Refining a minibinder against a bacterial four-helix bundle

A phenylalanine near the start of the target chain is the landmark of this site, its ring cupped between a helix and a loop of the binder. The target is a four-helix bundle protein from Bacteroidota, and the binder is a 64-residue miniprotein. All structures and effects described here came from prediction, and none was measured in a laboratory.

Target sequence: MDDFEEIRSLLMEPAKEYGEGRTSSREFAIELKRRTKEAAIRLVNFMERTGKSPALSVVRYQLLKSGTSVAANYRAACRARSKKEWYAKMCIVVEECDETVFWLEVLMESEIRVNETEVRVLGKEYQTLLQIFAKARATAKV

Starting binder sequence: SEQERLESLLRASQRVLDYAERKINGQPVPDDPNLEPFGGLTAFQRAIITMFIEMLQRKLEAMQ

The predicted pose of the binder on its target:
């Protein structure tokens, strides 16, 4: 199979690359674990560099909780012992991803003083992860 | 070899992403029938290919 046909298969076929069944699926899961961990670390560092206010206190707690939970729950999903368990864990991952996007939007749209470039970068990353995880969950539906 | 296969796939993937991005930005694209199916990639599909490229790069680096 030539390279362009493999790329078309990756892009055009739903979610085979995110479940069990191919060697590249296992490698892709490893990359997603790394990517979600990196996003969580970036989020932690971002919040450590951001100042303090009463409103930020509430948003910081919620954002850190949901954003780090994406990585932790995806890692747990990768240890699932059945497709049904994997699907259940992925529902949590999608929900935590969506919540993280929401709190980043709150930061961007509020008067809380933040580094807006960093909020945009983190927002784009978690939105991308949300799309990937939602697609992966949809193709594994039991 | 596995390294040569991954390097070939990486180059093809980079060309696909570049082609798709150039089409979105209204920029000139190469006249290559292999690339034509990728002219209308969605934002999701571009995210997938971007992540695939990053994975291939990391795997090749690990083979040092």
């Amino acid at each position: 199979m030539d390279d362009f046909e493999e790329i078309r298969s990756l892009l055009m076929e739903p979610a085979k690359e995110y479940g069990e069944g191919r060697t590249s699926s296992r490698e892709f899961a490893i990359e997603l674990k790394r990517r979600t961990k990196e996003a969580a670390i970036r989020l932690v560092n971002f919040m450590e560099r951001t100042g303090k206010s009463p409103a930020l206190s509430v948003v910081r707690y919620q954002l850190l909780k949901s954003g780090t939970s994406v990585a932790a729950n995806y890692r747990a999903a990768c240890r699932a012992r059945s497709k049904k368990e994997w699907y259940a864990k992925m529902c949590i991952v999608v929900e935590e991803c969506d919540e993280t996007v929401f709190w980043l939007e709150v930061l961007m749209e509020s008067e809380i003083r933040v580094n807006e470039t960093e909020v945009r970068v983190l927002g784009k990353e978690y939105q991308t992860l949300l799309q990937i995880f939602a697609k992966a969950r949809a193709t594994a539906k039991v | 070899s596995e390294q040569e296969r991954l390097e070939s796939l990486l180059r093809a993937s980079q060309r696909v992403l570049d082609y798709a991005e150039r089409k979105i930005n209204g920029q000139p694209v190469p006249d290559d029938p292999n690339l034509e199916p990728f002219g209308g990639l969605t934002a999701f599909q571009r995210a997938i290919i971007t992540m695939f490229i990053e994975m291939l790069q990391r795997k090749l680096e690990a083979m040092q």

In the starting model, the binder's first helix and loop covered target Phe4 and Ile7. Its second helix lay across a hydrophobic patch of target Leu10, Leu11, Phe28 and Ile132, forming salt bridges to target Glu31 and Arg35 at the edge. Each step mutated the binder and was compared with the parent sequence, the best design up to that point.

Step 1 changed Ala12 to Pro and Phe44 to Tyr, and the variant underperformed in silico. Ala12 had rested against target Asp3 and Phe4, and Phe44 against target Ile132 and Lys135, but the variant could not be placed reliably. Proline lacks the backbone hydrogen that helps hold a helix together, making it a plausible culprit, though the tyrosine may have contributed. The parent sequence stayed.

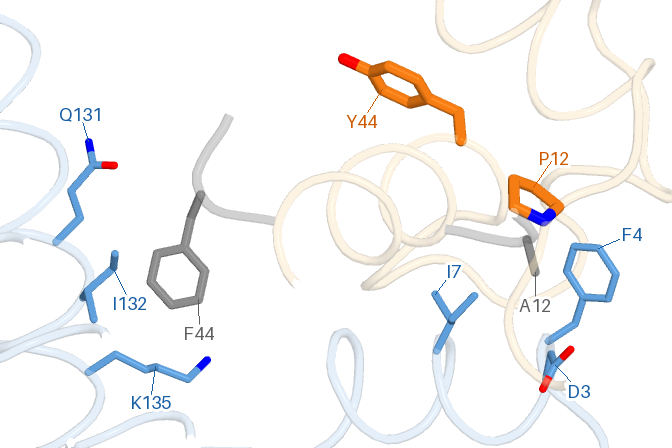
Ala12 to Pro and Phe44 to Tyr, overlaid on the parent pose near target Phe4 and Ile132, with old side chains gray, new ones orange and target residues blue. Here and below, any dashes link polar atoms that lie close in one sampled model; only those that persist from model to model count as bonds in the text.

Step 2, Pro37 to Trp, was predicted to be tolerated, with no real gain. The loop proline had only grazed target Arg8 and Met12, whereas the broad indole ring lay against both. Extra contact at this rim apparently added little, and the mutation was not kept.

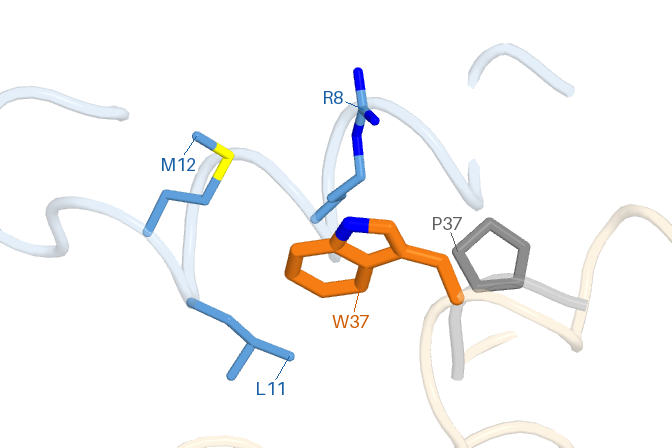
Pro37 to Trp beside target Arg8, Leu11 and Met12.

Step 3 combined Ala47 to Asp with Ile49 to Leu, and computed binding went up. Position 47 had no lasting target contact before or after, and leucine brushed target Ile7 and Leu11 as lightly as isoleucine had. Elsewhere, binder Leu6 reached target Glu27 and binder Leu9 moved from target Glu6 to Thr23. Leucine's stronger preference for helices might have helped, but the contacts offer no clear explanation. The pair entered the parent sequence.

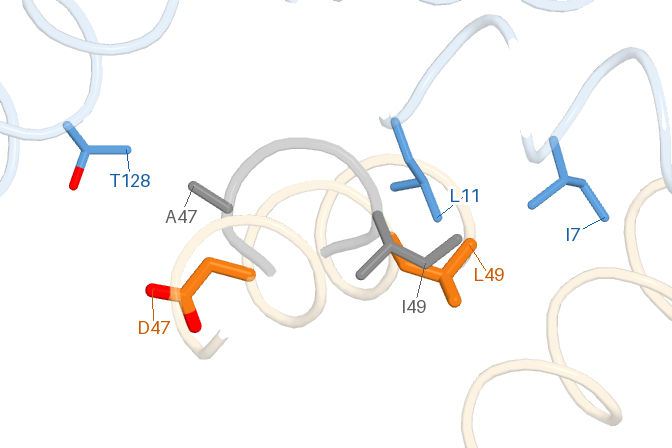
Ala47 to Asp and Ile49 to Leu near target Ile7, Leu11 and Thr128.

In step 4, Lys59 to Gln was predicted to impair binding. Lysine had both leaned on target Glu27 and formed a salt bridge with it, while neutral glutamine kept only the packing. Binder Arg5 picked up a bridge to the same glutamate, which apparently did not compensate. Lys59 was retained.

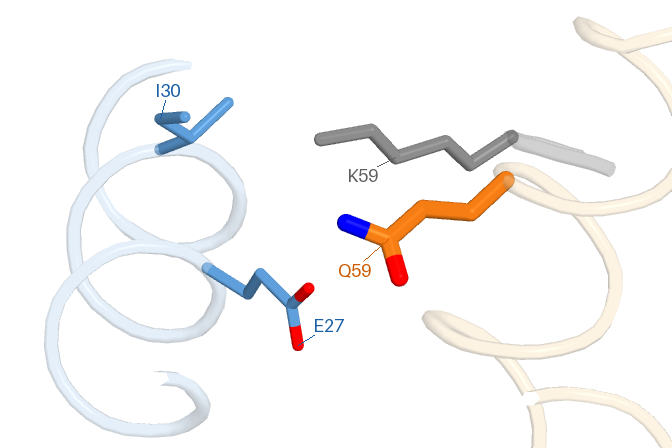
Lys59 to Gln beside target Glu27 and Ile30.

With Gln3 to Arg and Gln57 to Glu in step 5, computed binding rose sharply. Neither position held a persistent target contact in either design. Other binder residues did gain partners: Arg5 formed a salt bridge with target Glu27, Asp47 formed one with target Lys124, and Met51 met target Thr128. The new charges may have acted indirectly on how the helices sat, and their separate shares are unknown. Both were carried forward.

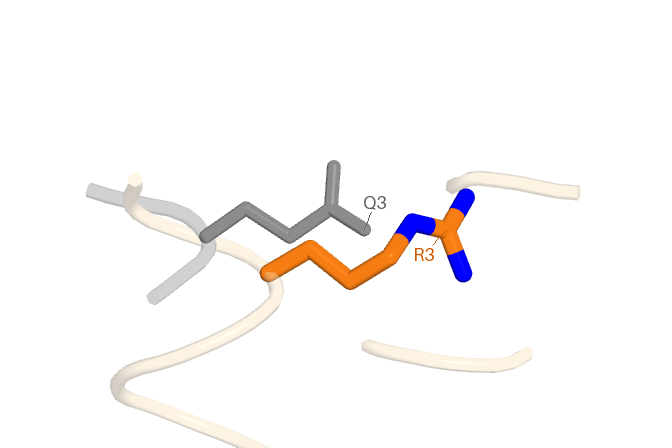
Gln3 to Arg, with no target residue near enough to be drawn.

Step 6 paired Phe44 to Met with Ile48 to Pro, which was predicted to be severely damaging. In the parent sequence, Phe44 touched target Gln131 and Ile132, and Ile48 sat among target Leu10, Leu11, Pro14, Phe28 and Ile132. No dependable model of the variant complex emerged. Proline could distort the helix at the heart of the interface, although the methionine's role was not separated. Both were discarded.

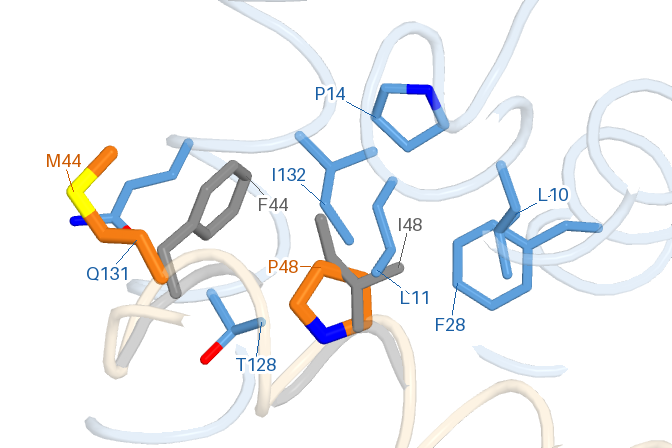
Phe44 to Met and Ile48 to Pro, overlaid on the parent pose near target Leu10, Phe28 and Ile132.

Ser8 to Asn and Leu35 to Phe, in step 7, strongly underperformed in silico. Serine's hydrogen bond to target Asp3 gave way to a glancing contact from asparagine. Position 35 still touched target Phe4, but binder Ala12 no longer did. The lost bond, crowding by the larger ring, or both could have been responsible, and neither mutation was kept.

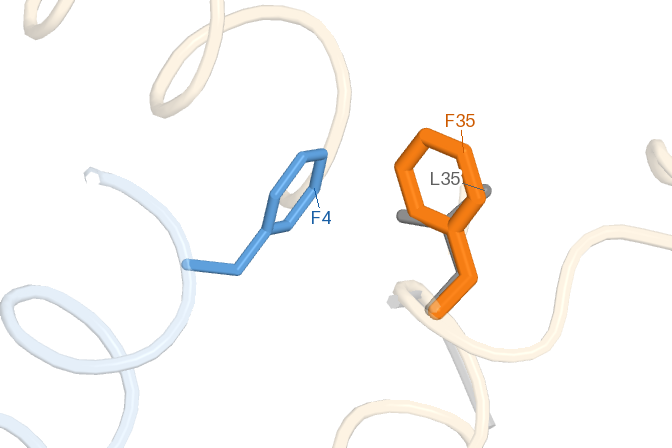
Leu35 to Phe beside target Phe4.

Step 8 changed Gln14 to Glu and Glu21 to Val, and computed binding fell steeply. Neither position engaged the target, before or after, yet the salt bridges from binder Arg5 and Asp47 vanished and Ile48 left target Pro14. Valine is a poor helix former and might have unsettled the first helix, but the cause remained unclear. The parent sequence stood.

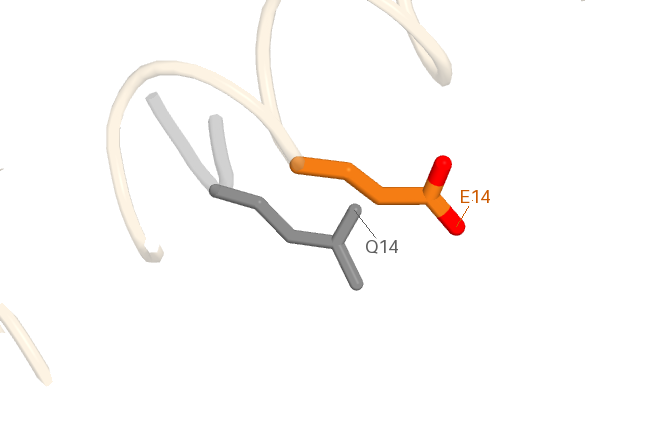
Gln14 to Glu, with no target residue within drawing range.

In step 9, Ser13 to Phe with Ile48 to Val was predicted to impair binding greatly. Ser13 had only skimmed target Ile7, while Ile48 filled the hydrophobic patch, and the variant's placement was too uncertain to assign contacts. Phenylalanine may have been too bulky, or valine, one carbon smaller than isoleucine, may have left a gap. The pair was dropped.

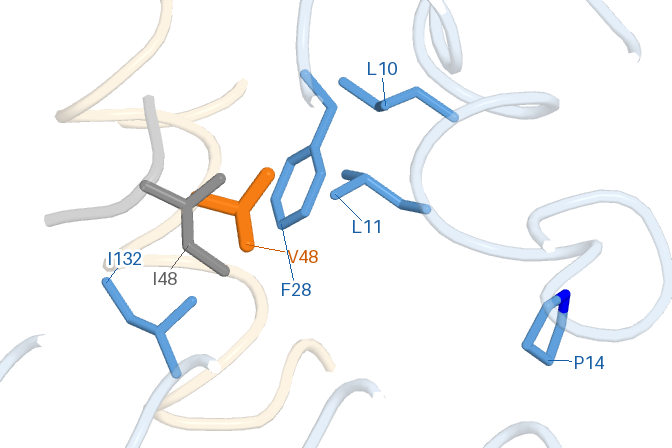
Ile48 to Val among target Leu10, Leu11, Pro14, Phe28 and Ile132.

Step 10, Phe44 to Leu, outperformed the parent sequence in silico. Leucine kept the contact with target Gln131 and gave up the one with Ile132, while neighboring binder Gln45 regained its packing against target Leu11. A smaller side chain that was still hydrophobic may have let the helix settle more comfortably. Leu44 joined the parent sequence.

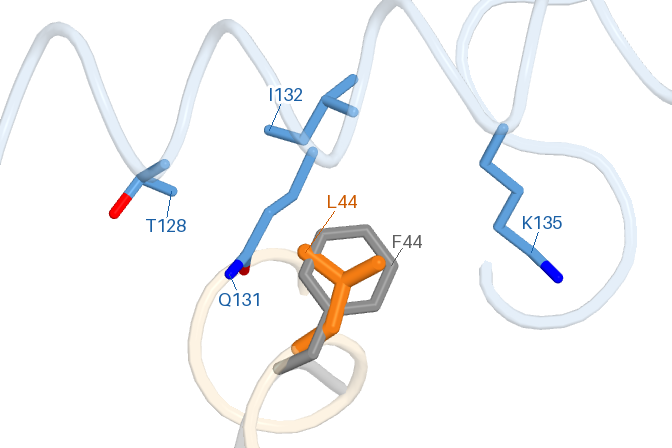
Phe44 to Leu near target Thr128, Gln131, Ile132 and Lys135.

Step 11 brought Glu2 to Ser and Leu44 to Ala, and computed binding dropped markedly. Serine removed a potentially repulsive approach to target Glu27. Alanine touched target Lys135 instead of Gln131, while binder Ile48 lost target Pro14 and Met51 lost target Thr128. A methyl group was probably too small at position 44, though the serine could not be cleared. Neither was adopted.

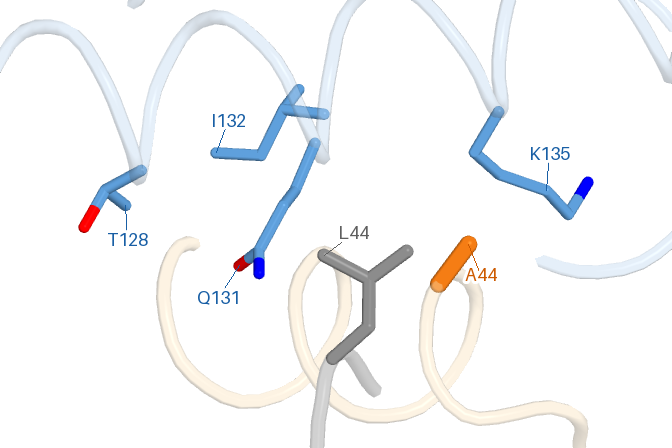
Leu44 to Ala near target Gln131 and Lys135.

Ile48 to Thr and Arg58 to Tyr, in step 12, were together predicted to be highly damaging. The binder shifted, and the smaller, polar threonine reached only target Leu10 and Leu11. Arginine had bridged to target Glu31 and lain against Arg34 despite their shared charge, whereas tyrosine found no stable partner. Either loss could have mattered, and the parent sequence was unchanged.

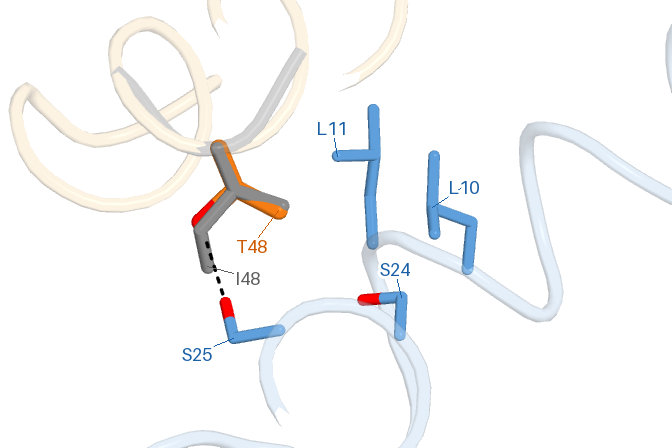
Ile48 to Thr near target Leu10, Leu11, Ser24 and Ser25, with the parent binder overlaid on the new pose.

Step 13, Leu49 to Met, left computed binding essentially level. The longer, flexible methionine lay against target Ile7 and Leu11, which leucine had only brushed. Closer contact again brought no evident benefit, so Leu49 stayed.

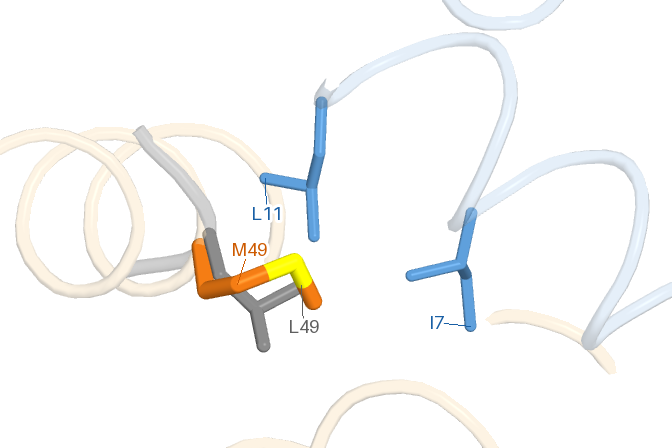
Leu49 to Met beside target Ile7 and Leu11.

In step 14, Leu44 to Gln heavily underperformed in silico. Glutamine held no consistent target contact, binder Met51 lost target Thr128 and Ile132, and the Arg5 salt bridge disappeared. Since glutamine is similar to leucine in size but polar, this single mutation suggested that hydrophobic character mattered here. Leu44 was retained.

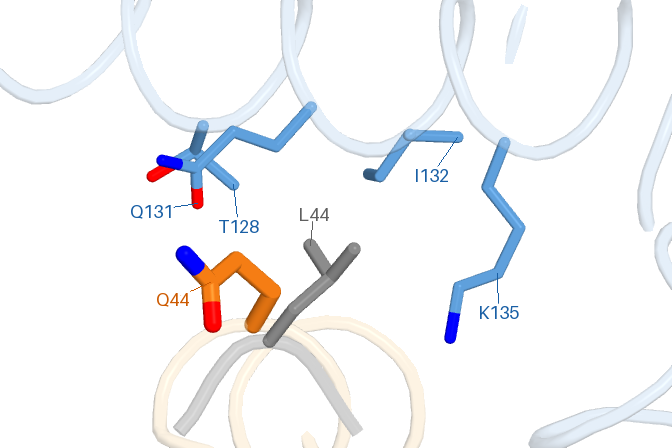
Leu44 to Gln near target Thr128, Gln131 and Ile132.

Step 15 joined Gln45 to Gly with Phe52 to Trp, a pair predicted to be tolerated without improving binding. Glycine gave up most of the contact with target Leu11. Tryptophan preserved phenylalanine's contacts with target Leu10, Ser24 and Phe28 and extended to Glu27. Both mutations may have been neutral, or a gain may have offset a loss. They were not carried forward.

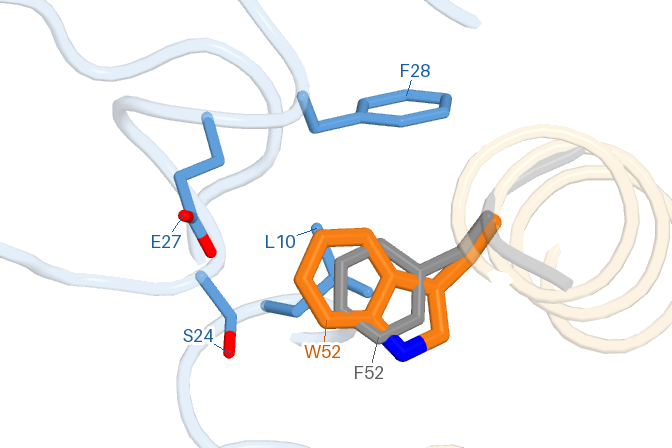
Phe52 to Trp among target Leu10, Ser24, Glu27 and Phe28.

Ile48 to Tyr and Met55 to Tyr, in step 16, sent computed binding far down. Ile48 had occupied the hydrophobic patch and Met55 had stretched along target Glu27 and Glu31, but the variant yielded no trustworthy binding geometry. Bulky, rigid rings may not have fitted at one or both positions. The parent sequence remained.

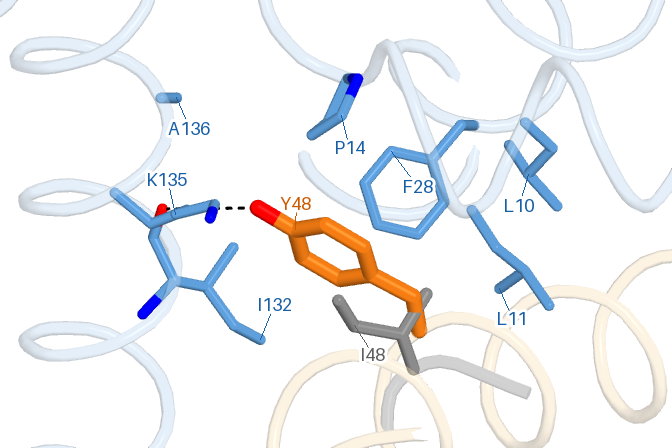
Ile48 to Tyr near target Leu10, Leu11, Phe28 and Ile132.

Step 17, Phe52 to Val, was predicted to impair binding severely. Valine still touched target Leu10 and Phe28 but fell short of Ser24, and binder Ile48 lost its contact with Leu10. Together with the tolerated tryptophan variant, this suggested that the position needed a large side chain. Phe52 was kept.

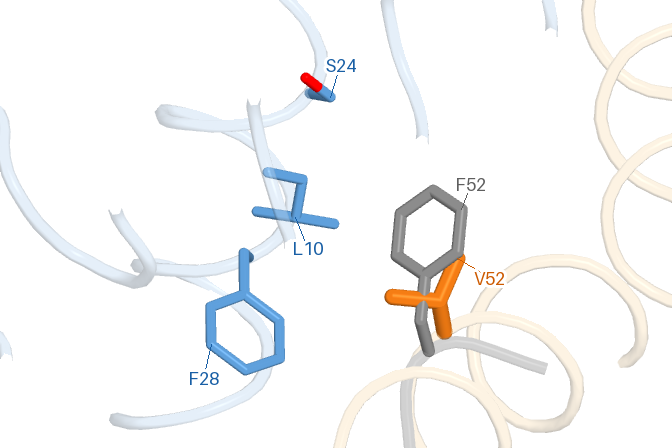
Phe52 to Val beside target Leu10, Ser24 and Phe28.

The best design was the one from step 10, carrying Gln3 to Arg, Phe44 to Leu, Ala47 to Asp, Ile49 to Leu and Gln57 to Glu. It far outperformed the starting binder in silico, and its interface was modelled with confidence.

Final binder sequence: SERERLESLLRASQRVLDYAERKINGQPVPDDPNLEPFGGLTALQRDILTMFIEMLERKLEAMQ

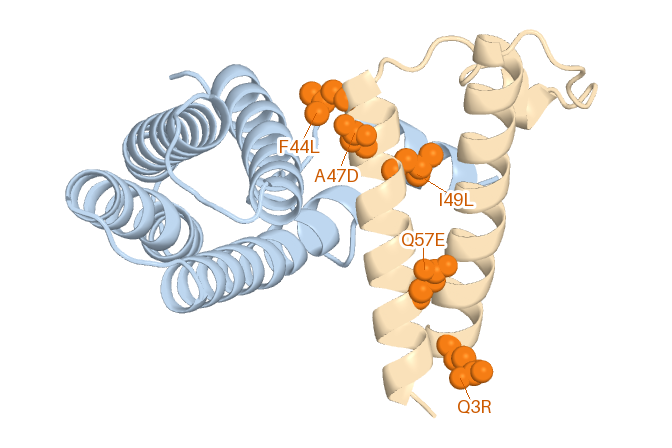
The final complex, with the target pale blue, the binder pale orange and side chains that differ from the start as orange spheres.

Against this target, the predictions favor a hydrophobic core of binder Ile48, Met51 and a large aromatic residue at 52, covering the patch around target Leu10 and Phe28. Every variant that replaced Ile48 fared much worse, although each carried a second mutation. Position 44 did best with leucine, a medium-sized hydrophobic residue facing target Gln131. Around target Phe4, the best model kept small Ala12 alongside Val16, Leu35 and Phe38, with Ser8 hydrogen bonded to target Asp3.

At the edge, the predictions favor complementary charges: binder Arg5 and Lys59 toward target Glu27, Glu54 toward target Arg35, and Arg58 toward target Glu31, with only Lys59 tested alone. They argue against shrinking position 52, making position 44 polar and, less directly, putting proline in either helix. Extra packing at 37 or 49 brought no predicted benefit, while mutations away from the interface moved computed binding strongly in both directions, so those positions should not be assumed free to vary.